Engineer: The target is an ArsR/SmtB family transcription factor from Micromonosporaceae.

Target sequence: MAESDRSATNEPIDTAAAVLQALASPIRLRIVLDVIDQEATAGELAERLGVGYTTLAKHLRHLRVAGLVRRRRSANHVRYVATPSAVLLVRAIFVTTGPDGEHGTQVRGALPRH

Starting nanobody, numbered sequentially: QVQLQESGGGLEQPGGSLRLSCATSGVDFRIILMGWYRQAPGKQRELVATFASSDHTQYADFVEGRFTISRDNAKNTVYLQMNGLRPEDTAVYYCHALIRLLKSGPFGQYWGQGTQVTVSS

The predicted pose of the binder on its target:
Amino acid sequence: MAESDRSATNEPIDTAAAVLQALASPIRLRIVLDVIDQEATAGELAERLGVGYTTLAKHLRHLRVAGLVRRRRSANHVRYVATPSAVLLVRAIFVTTGPDGEHGTQVRGALPRH
Amino acid sequence: QVQLQESGGGLEQPGGSLRLSCATSGVDFRIILMGWYRQAPGKQRELVATFASSDHTQYADFVEGRFTISRDNAKNTVYLQMNGLRPEDTAVYYCHALIRLLKSGPFGQYWGQGTQVTVSS
Repeated sequence: MAESDRSATNEPIDTAAAVLQALASPIRLRIVLDVIDQEATAGELAERLGVGYTTLAKHLRHLRVAGLVRRRRSANHVRYVATPSAVLLVRAIFVTTGPDGEHGTQVRGALPRH
Repeated sequence: QVQLQESGGGLEQPGGSLRLSCATSGVDFRIILMGWYRQAPGKQRELVATFASSDHTQYADFVEGRFTISRDNAKNTVYLQMNGLRPEDTAVYYCHALIRLLKSGPFGQYWGQGTQVTVSS
């Protein structure tokens, strides 16, 4: 079904789905993690992630519309900053998708230990 | 390899204080998110406090201003100062970290082994 959400009316369930869809992309999740770590310009993010500026700008727009990043003006730059909602959601996603914590258990991530 | 180690738990009286520490060890990493969780016997693990590198701090409602999370970036250590302890705070306290290797490395998440906090009624 190629039906898009109606943009003139934001039902709470539609808003929640749009937020989840914005995070259902490995690159967008990495962008959010990067700006949680350190706010950055679009150019810095494109360079770190190894993607073209136009592609990055599209991802940033998706995240901004979903309320997961915002722009902060500084003297010569626009920097992207994670919103409090993004921090909450990212925390919940990683805790939920990792193994349940046990005494001394290391949770496997994108960084293999062995 | 990355490891988290909690310390500072123990037995305390109601109204007392404890300071938990979560030290990370390993090479060439940055802490993105750090948090404290707790799990009492027979209960699900629950968030206590969380700290992001961009100064986003959040506490569970049950904390009611009694706990303070803080960070020493030079030592890669996160603290939980626990004041006004109550018997219902009795649990194993775990630290959790989401980290990134420097230079655009991948992300990983890690749990510590836990430290027991017991508040006797």

Analyst: All structures and binding effects here are computed, not measured, and could be mistaken.

Engineer: What is the expected binding outcome of L33I+T57G+P106T in the binder? Its L33, in CDR1, rests against target I36 and R91; the other two make no lasting contact.

Analyst: Predicted binding is about unchanged, so the parent sequence stays. I33 adds target V87, but the pose shifts and binder H56 leaves target P84 and V87, perhaps cancelling the gain.

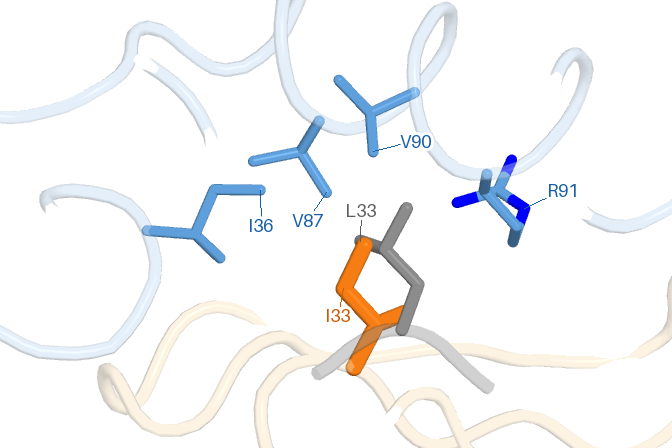
L33I beside target I36, V87 and R91, with the old side chain gray, the new orange and the target blue. Dashes in these pictures mark polar contacts in a single prediction; the text goes by what most predictions agree on, which may be fewer bonds.

Engineer: Hypothetically, would G105N+F107Y+G108E in CDR3 make binding worse or better? Only F107 has a contact, with target L33.

Analyst: Better, by prediction, and this becomes the parent sequence. Y107 keeps that contact and hydrogen-bonds to target D34, while N105 grazes target H103. Tyrosine's hydroxyl may help, though no edit is isolated.

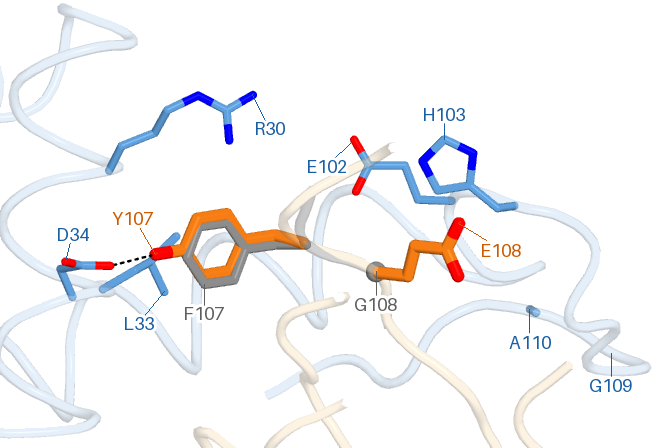
F107Y+G108E near target L33, D34 and H103.

Engineer: True or false: relative to the parent sequence, L33G+Q58T would favor binding. Binder L33 touches target R91, and Q58, in CDR2, touches target L88.

Analyst: False; it is predicted to disfavor binding. No reliable pose emerges, but shortening both side chains plausibly leaves gaps.

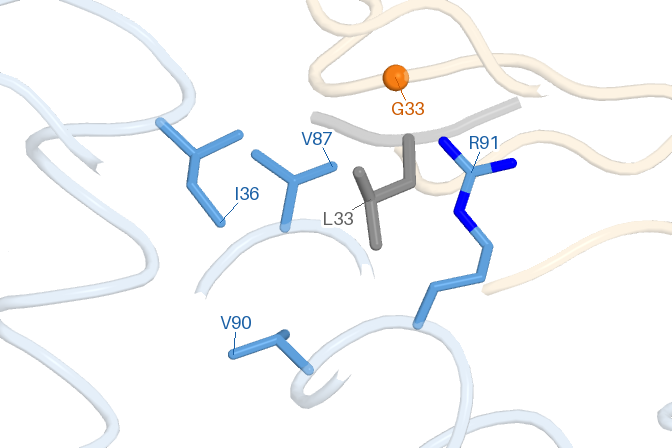
L33G near target I36, V87 and R91.

Engineer: What should we expect from S54T+H56G+R100L? In CDR2, S54 brushes target I36 and H56 lies against target P84 and V87. In CDR3, R100 salt-bridges target D34, though near the like-charged target R48.

Analyst: Diminished binding is expected. T54 only skims target I36 and V81, while G56 and L100 hold nothing. Binder R30 picks up target D34, apparently without making up for the losses.

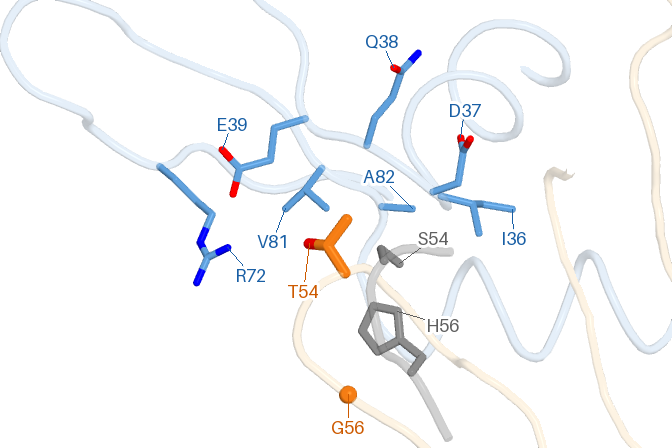
S54T+H56G near target I36, V81 and A82.

Engineer: Would R30L+L98F make binding worse or better? Binder R30, in CDR1, salt-bridges target D37, and L98, in CDR3, meets target F94.

Analyst: Much worse, as modelled, with no trustworthy pose. Leucine cannot pair with aspartate's charge, and phenylalanine may be too bulky; either could be responsible.

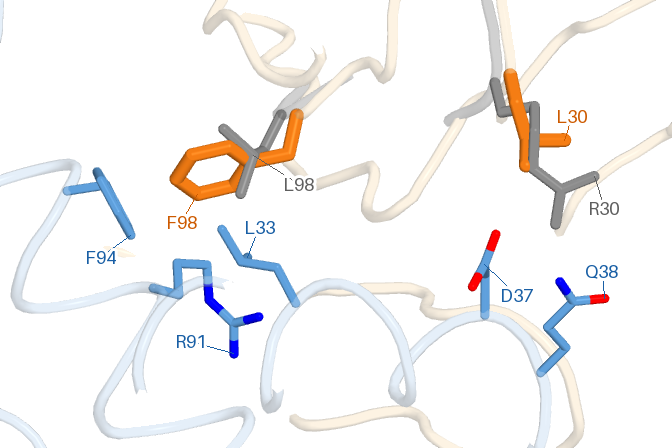
R30L+L98F near target D37, R91 and F94.

Engineer: True or false: R30Y+A52Y+N105Y would favor binding. Binder R30 pairs with target D37, A52 in CDR2 grazes target I36 and V87, and N105 grazes target H103.

Analyst: False; binding is predicted to weaken. Y52 presses on target I36 and V87, but Y30 hardly reaches D37, Y105 is unengaged, and binder S53 and H56 lose contacts. The missing salt bridge is again a suspect.

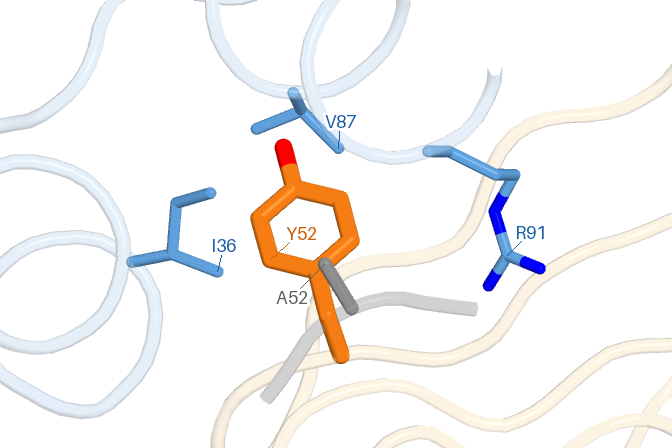
A52Y beside target I36, V87 and R91.

Engineer: What is the expected outcome of S54F+Y107L+E108K? S54 skims target I36, Y107 touches target L33 and bonds to target D34, and E108 has no partner.

Analyst: Computed binding is diminished. F54 gains a backbone hydrogen bond with target I36 and covers target D37, Q38 and V81. L107 keeps target L33 but loses the bond to D34, which may outweigh those gains.

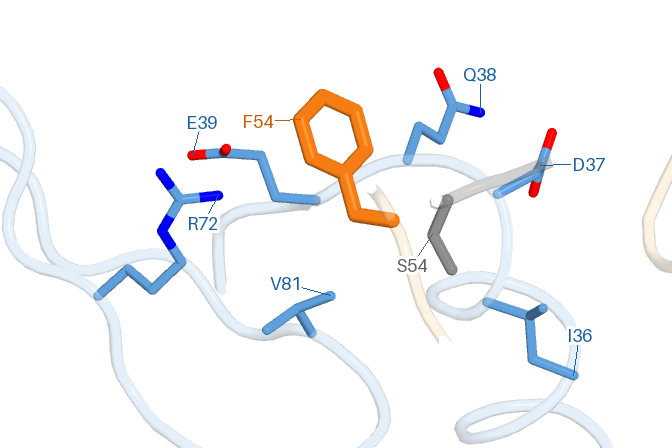
S54F among target I36, D37, Q38 and V81.

Engineer: Would L33I+S54T+D55V leave binding worse or better? Binder L33 touches target R91, S54 brushes target I36, and D55, in CDR2, holds nothing.

Analyst: Better, in the prediction, giving a new parent sequence. I33 contacts target I36, V87, V90 and R91. T54 hydrogen-bonds to the backbone of target V35 and I36, and V55 covers target A82, P84 and V87. The first two edits appeared earlier without a gain, so valine on this nonpolar patch, or the combination, may matter.

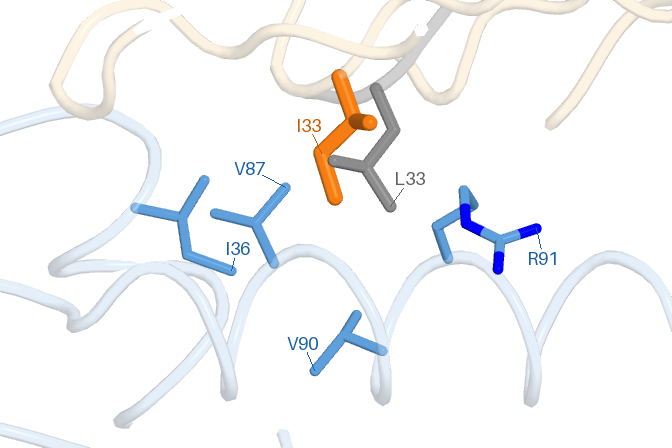
L33I beside target I36, V87, V90 and R91.

Engineer: True or false: R30H+S53L+Q58L would favor binding. Binder R30 salt-bridges target D37, S53 in CDR2 bonds to that residue's backbone, and Q58 lies on target P84 and L88.

Analyst: False; predicted binding falls sharply. L58 keeps its neighbors, but H30 offers D37 only a hydrogen bond and L53 loses contact. A looser hold on that aspartate is a plausible cause.

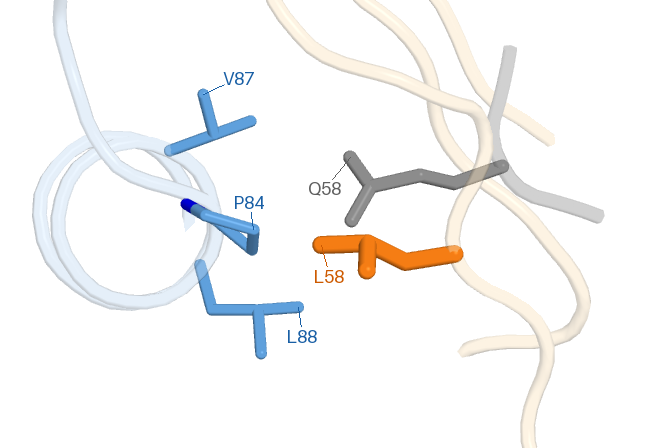
Q58L beside target P84, V87 and L88.

Engineer: What do you expect of Q58I+R100L+Q109D? Q58 touches target P84 and L88, and R100 now pairs with target D37. Q109, in CDR3, rests on target F94 and bonds to its backbone.

Analyst: Greatly diminished binding is expected, without a dependable pose. Leucine gives up the charge pairing, and aspartate cannot donate a hydrogen bond as glutamine does, but the blame can't be divided.

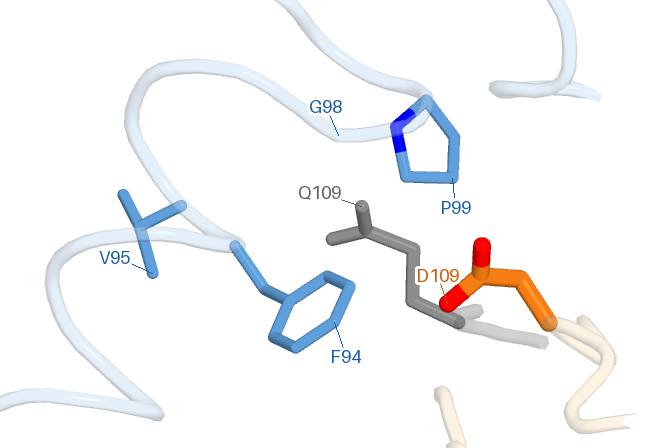
Q109D near target F94, V95 and G98.

Engineer: Hypothetically, is H56G+P106T worse or better? Neither residue has a steady target contact in the parent sequence.

Analyst: Better, as computed, and both edits carry forward. Neither new residue engages the target, but the pose shifts and binder Q58 bonds to the backbone of target P84. Altered loop flexibility is one guess. Unlike in the earlier H56G mutant, the histidine has no contacts to lose.

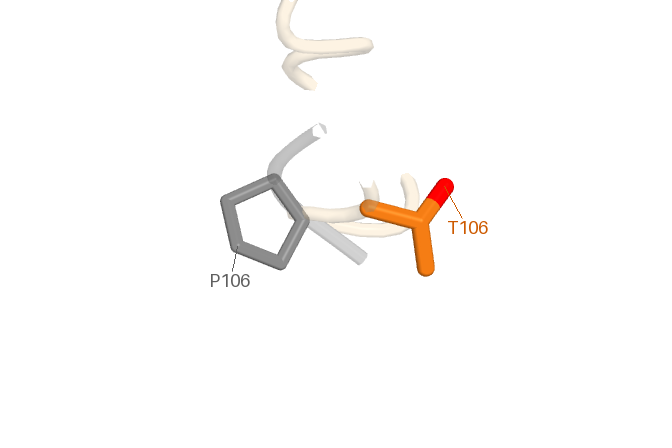
P106T, with no target residue close enough to draw.

Engineer: True or false: D28S+Q58I+S104T would favor binding. Q58 has that bond and touches target P84 and L88; D28 in CDR1 and S104 in CDR3 have no partners.

Analyst: False; predicted binding is about the same, so the parent sequence stands. I58 trades the hydrogen bond for contact with target V87, and the bonds to target R91 rearrange, perhaps an even exchange.

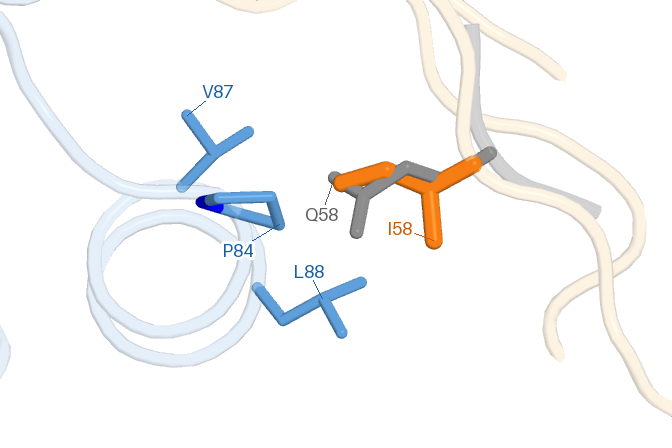
Q58I beside target P84, V87 and L88.

Engineer: What is the likely outcome of I33F+T54S+V55F? I33 touches target I36, V87 and R91. T54 bonds to the backbone of target V35 and I36, and V55 spans target A82, T83, P84 and V87.

Analyst: Binding is predicted to be much weaker. F33 adds target V90, but S54 loses V35, F55 loses A82, and binder A52 leaves V87. The larger rings may fit poorly where compact branched side chains sat.

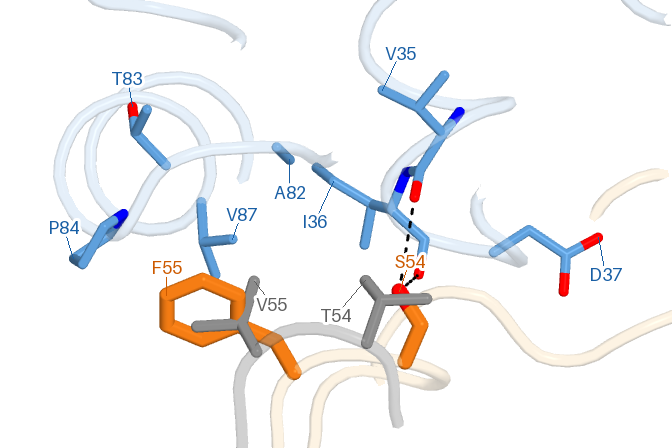
T54S+V55F near target V35, I36, P84 and V87.

Engineer: Would M34D+Q58I+I99V make binding worse or better? Q58 still holds target P84 and L88; M34 in CDR1 and I99 in CDR3 make no lasting contact.

Analyst: Better, by prediction, making this the parent sequence. I58 covers target P84, V87 and L88, binder D34 grazes target R91, and binder A49 and T50 bond to R91. Q58I made similar contacts before without a gain, so the other edits may contribute, possibly through aspartate's charge.

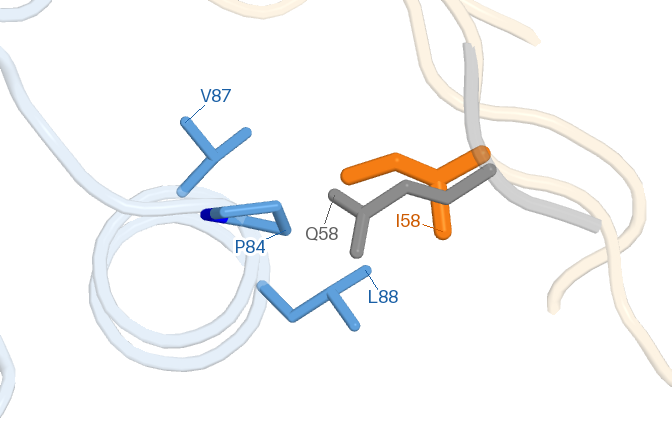
Q58I against target P84, V87 and L88.

Engineer: True or false: G35E+T54V would favor binding. Binder G35, in CDR1, just reaches target R91, while T54 touches target I36 and Q38 and bonds to the I36 backbone.

Analyst: False; a large loss is predicted. E35 salt-bridges target R91, but binder I33 and A49 lose their hold on it, and V54 has no hydroxyl for the backbone bond. Crowding, the missing bond, or both could explain it.

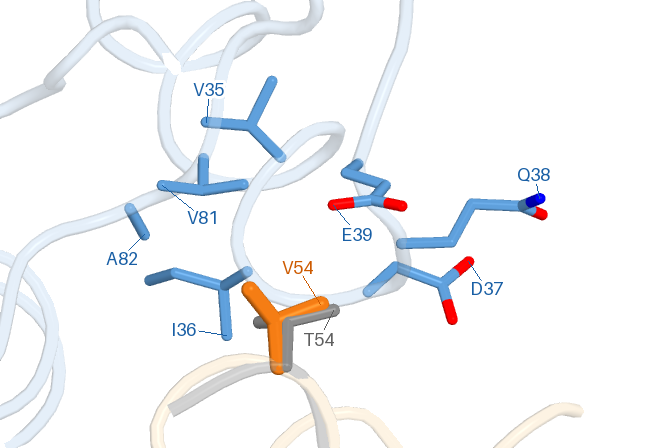
T54V near target I36, Q38 and V81.

Engineer: What should G35D+S53F+Q109W do? G35 grazes target R91, S53 grazes target I36 and D37, and Q109 holds target F94 by packing and a backbone bond.

Analyst: It is expected to diminish binding greatly. W109 touches target V90, R91 and F94 but drops the bond, and F53 has no contact. D35 salt-bridges R91, and again binder I33 and A49 let go, suggesting that an acid here disturbs the arginine's fit.

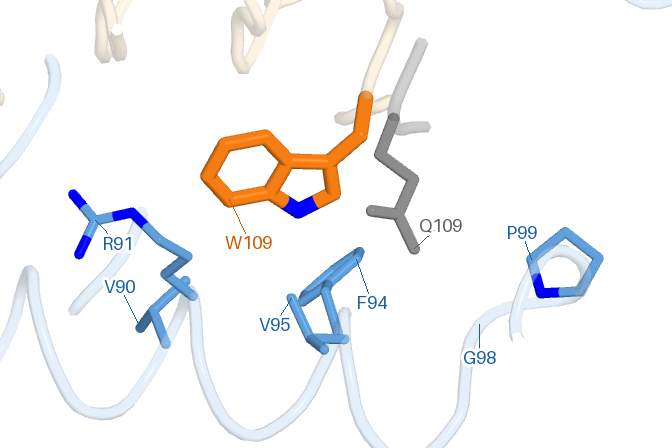
Q109W beside target V90, R91 and F94.

Engineer: Would T57G+L98I be worse or better? T57, in CDR2, has no partner, and L98 meets target F94.

Analyst: Better, as modelled, so both are kept. I98 reaches target R91 as well as F94, and binder I33 regains target V90. Framework Y37 and L47 hold R91 in place of A49 and T50. Isoleucine's shape may fit more snugly, though G57, still without contacts, could affect the loop.

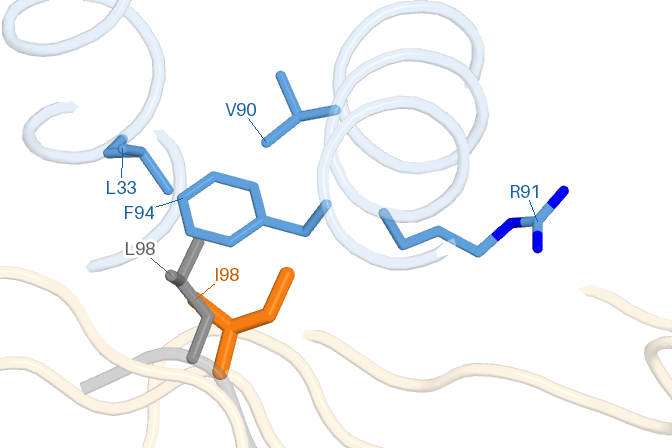
L98I beside target R91 and F94.

Engineer: Which design is best overall, and what does this target want?

Analyst: That last mutant, predicted to bind far better than the start, with a confidently modelled interface: QVQLQESGGGLEQPGGSLRLSCATSGVDFRIIIDGWYRQAPGKQRELVATFASTVGGIYADFVEGRFTISRDNAKNTVYLQMNGLRPEDTAVYYCHAIVRLLKSNTYEQYWGQGTQVTVSS

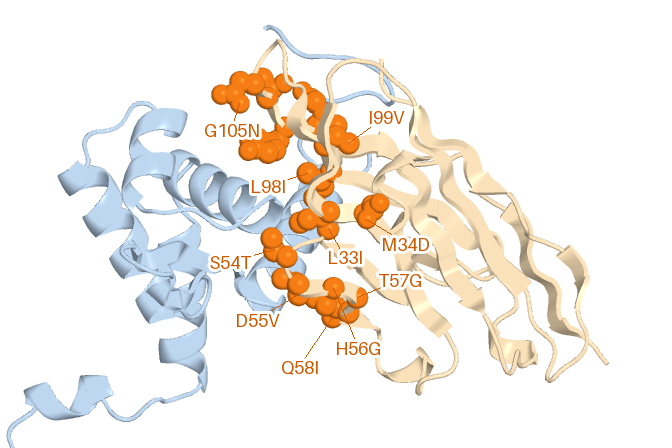
The final complex, target pale blue and binder pale orange, with side chains changed from the start as orange spheres.

The predictions favor compact, branched nonpolar side chains: binder I33, V55 and I58 over the patch formed by target I36, P84, V87, L88 and V90, and I98 against target R91 and F94. Framework Y37 and L47 also hold R91, and Y37, H96 and W111 cover target V95.

They also favor polar anchors: binder R30 pairing with target D37, and T54 and Q109 bonding to the backbones of target I36 and F94. Tyrosine suits binder position 107, against target L33 and F94.

Mutants fare worse in the predictions when they replace binder R30, R100 or Q109, put an acid at 35, or add bulk at 52 or 53 or rings at 33, 54, 55 or 98. Edits always come in groups, so each preference is an inference, and even a new salt bridge may not repay the contacts it displaces.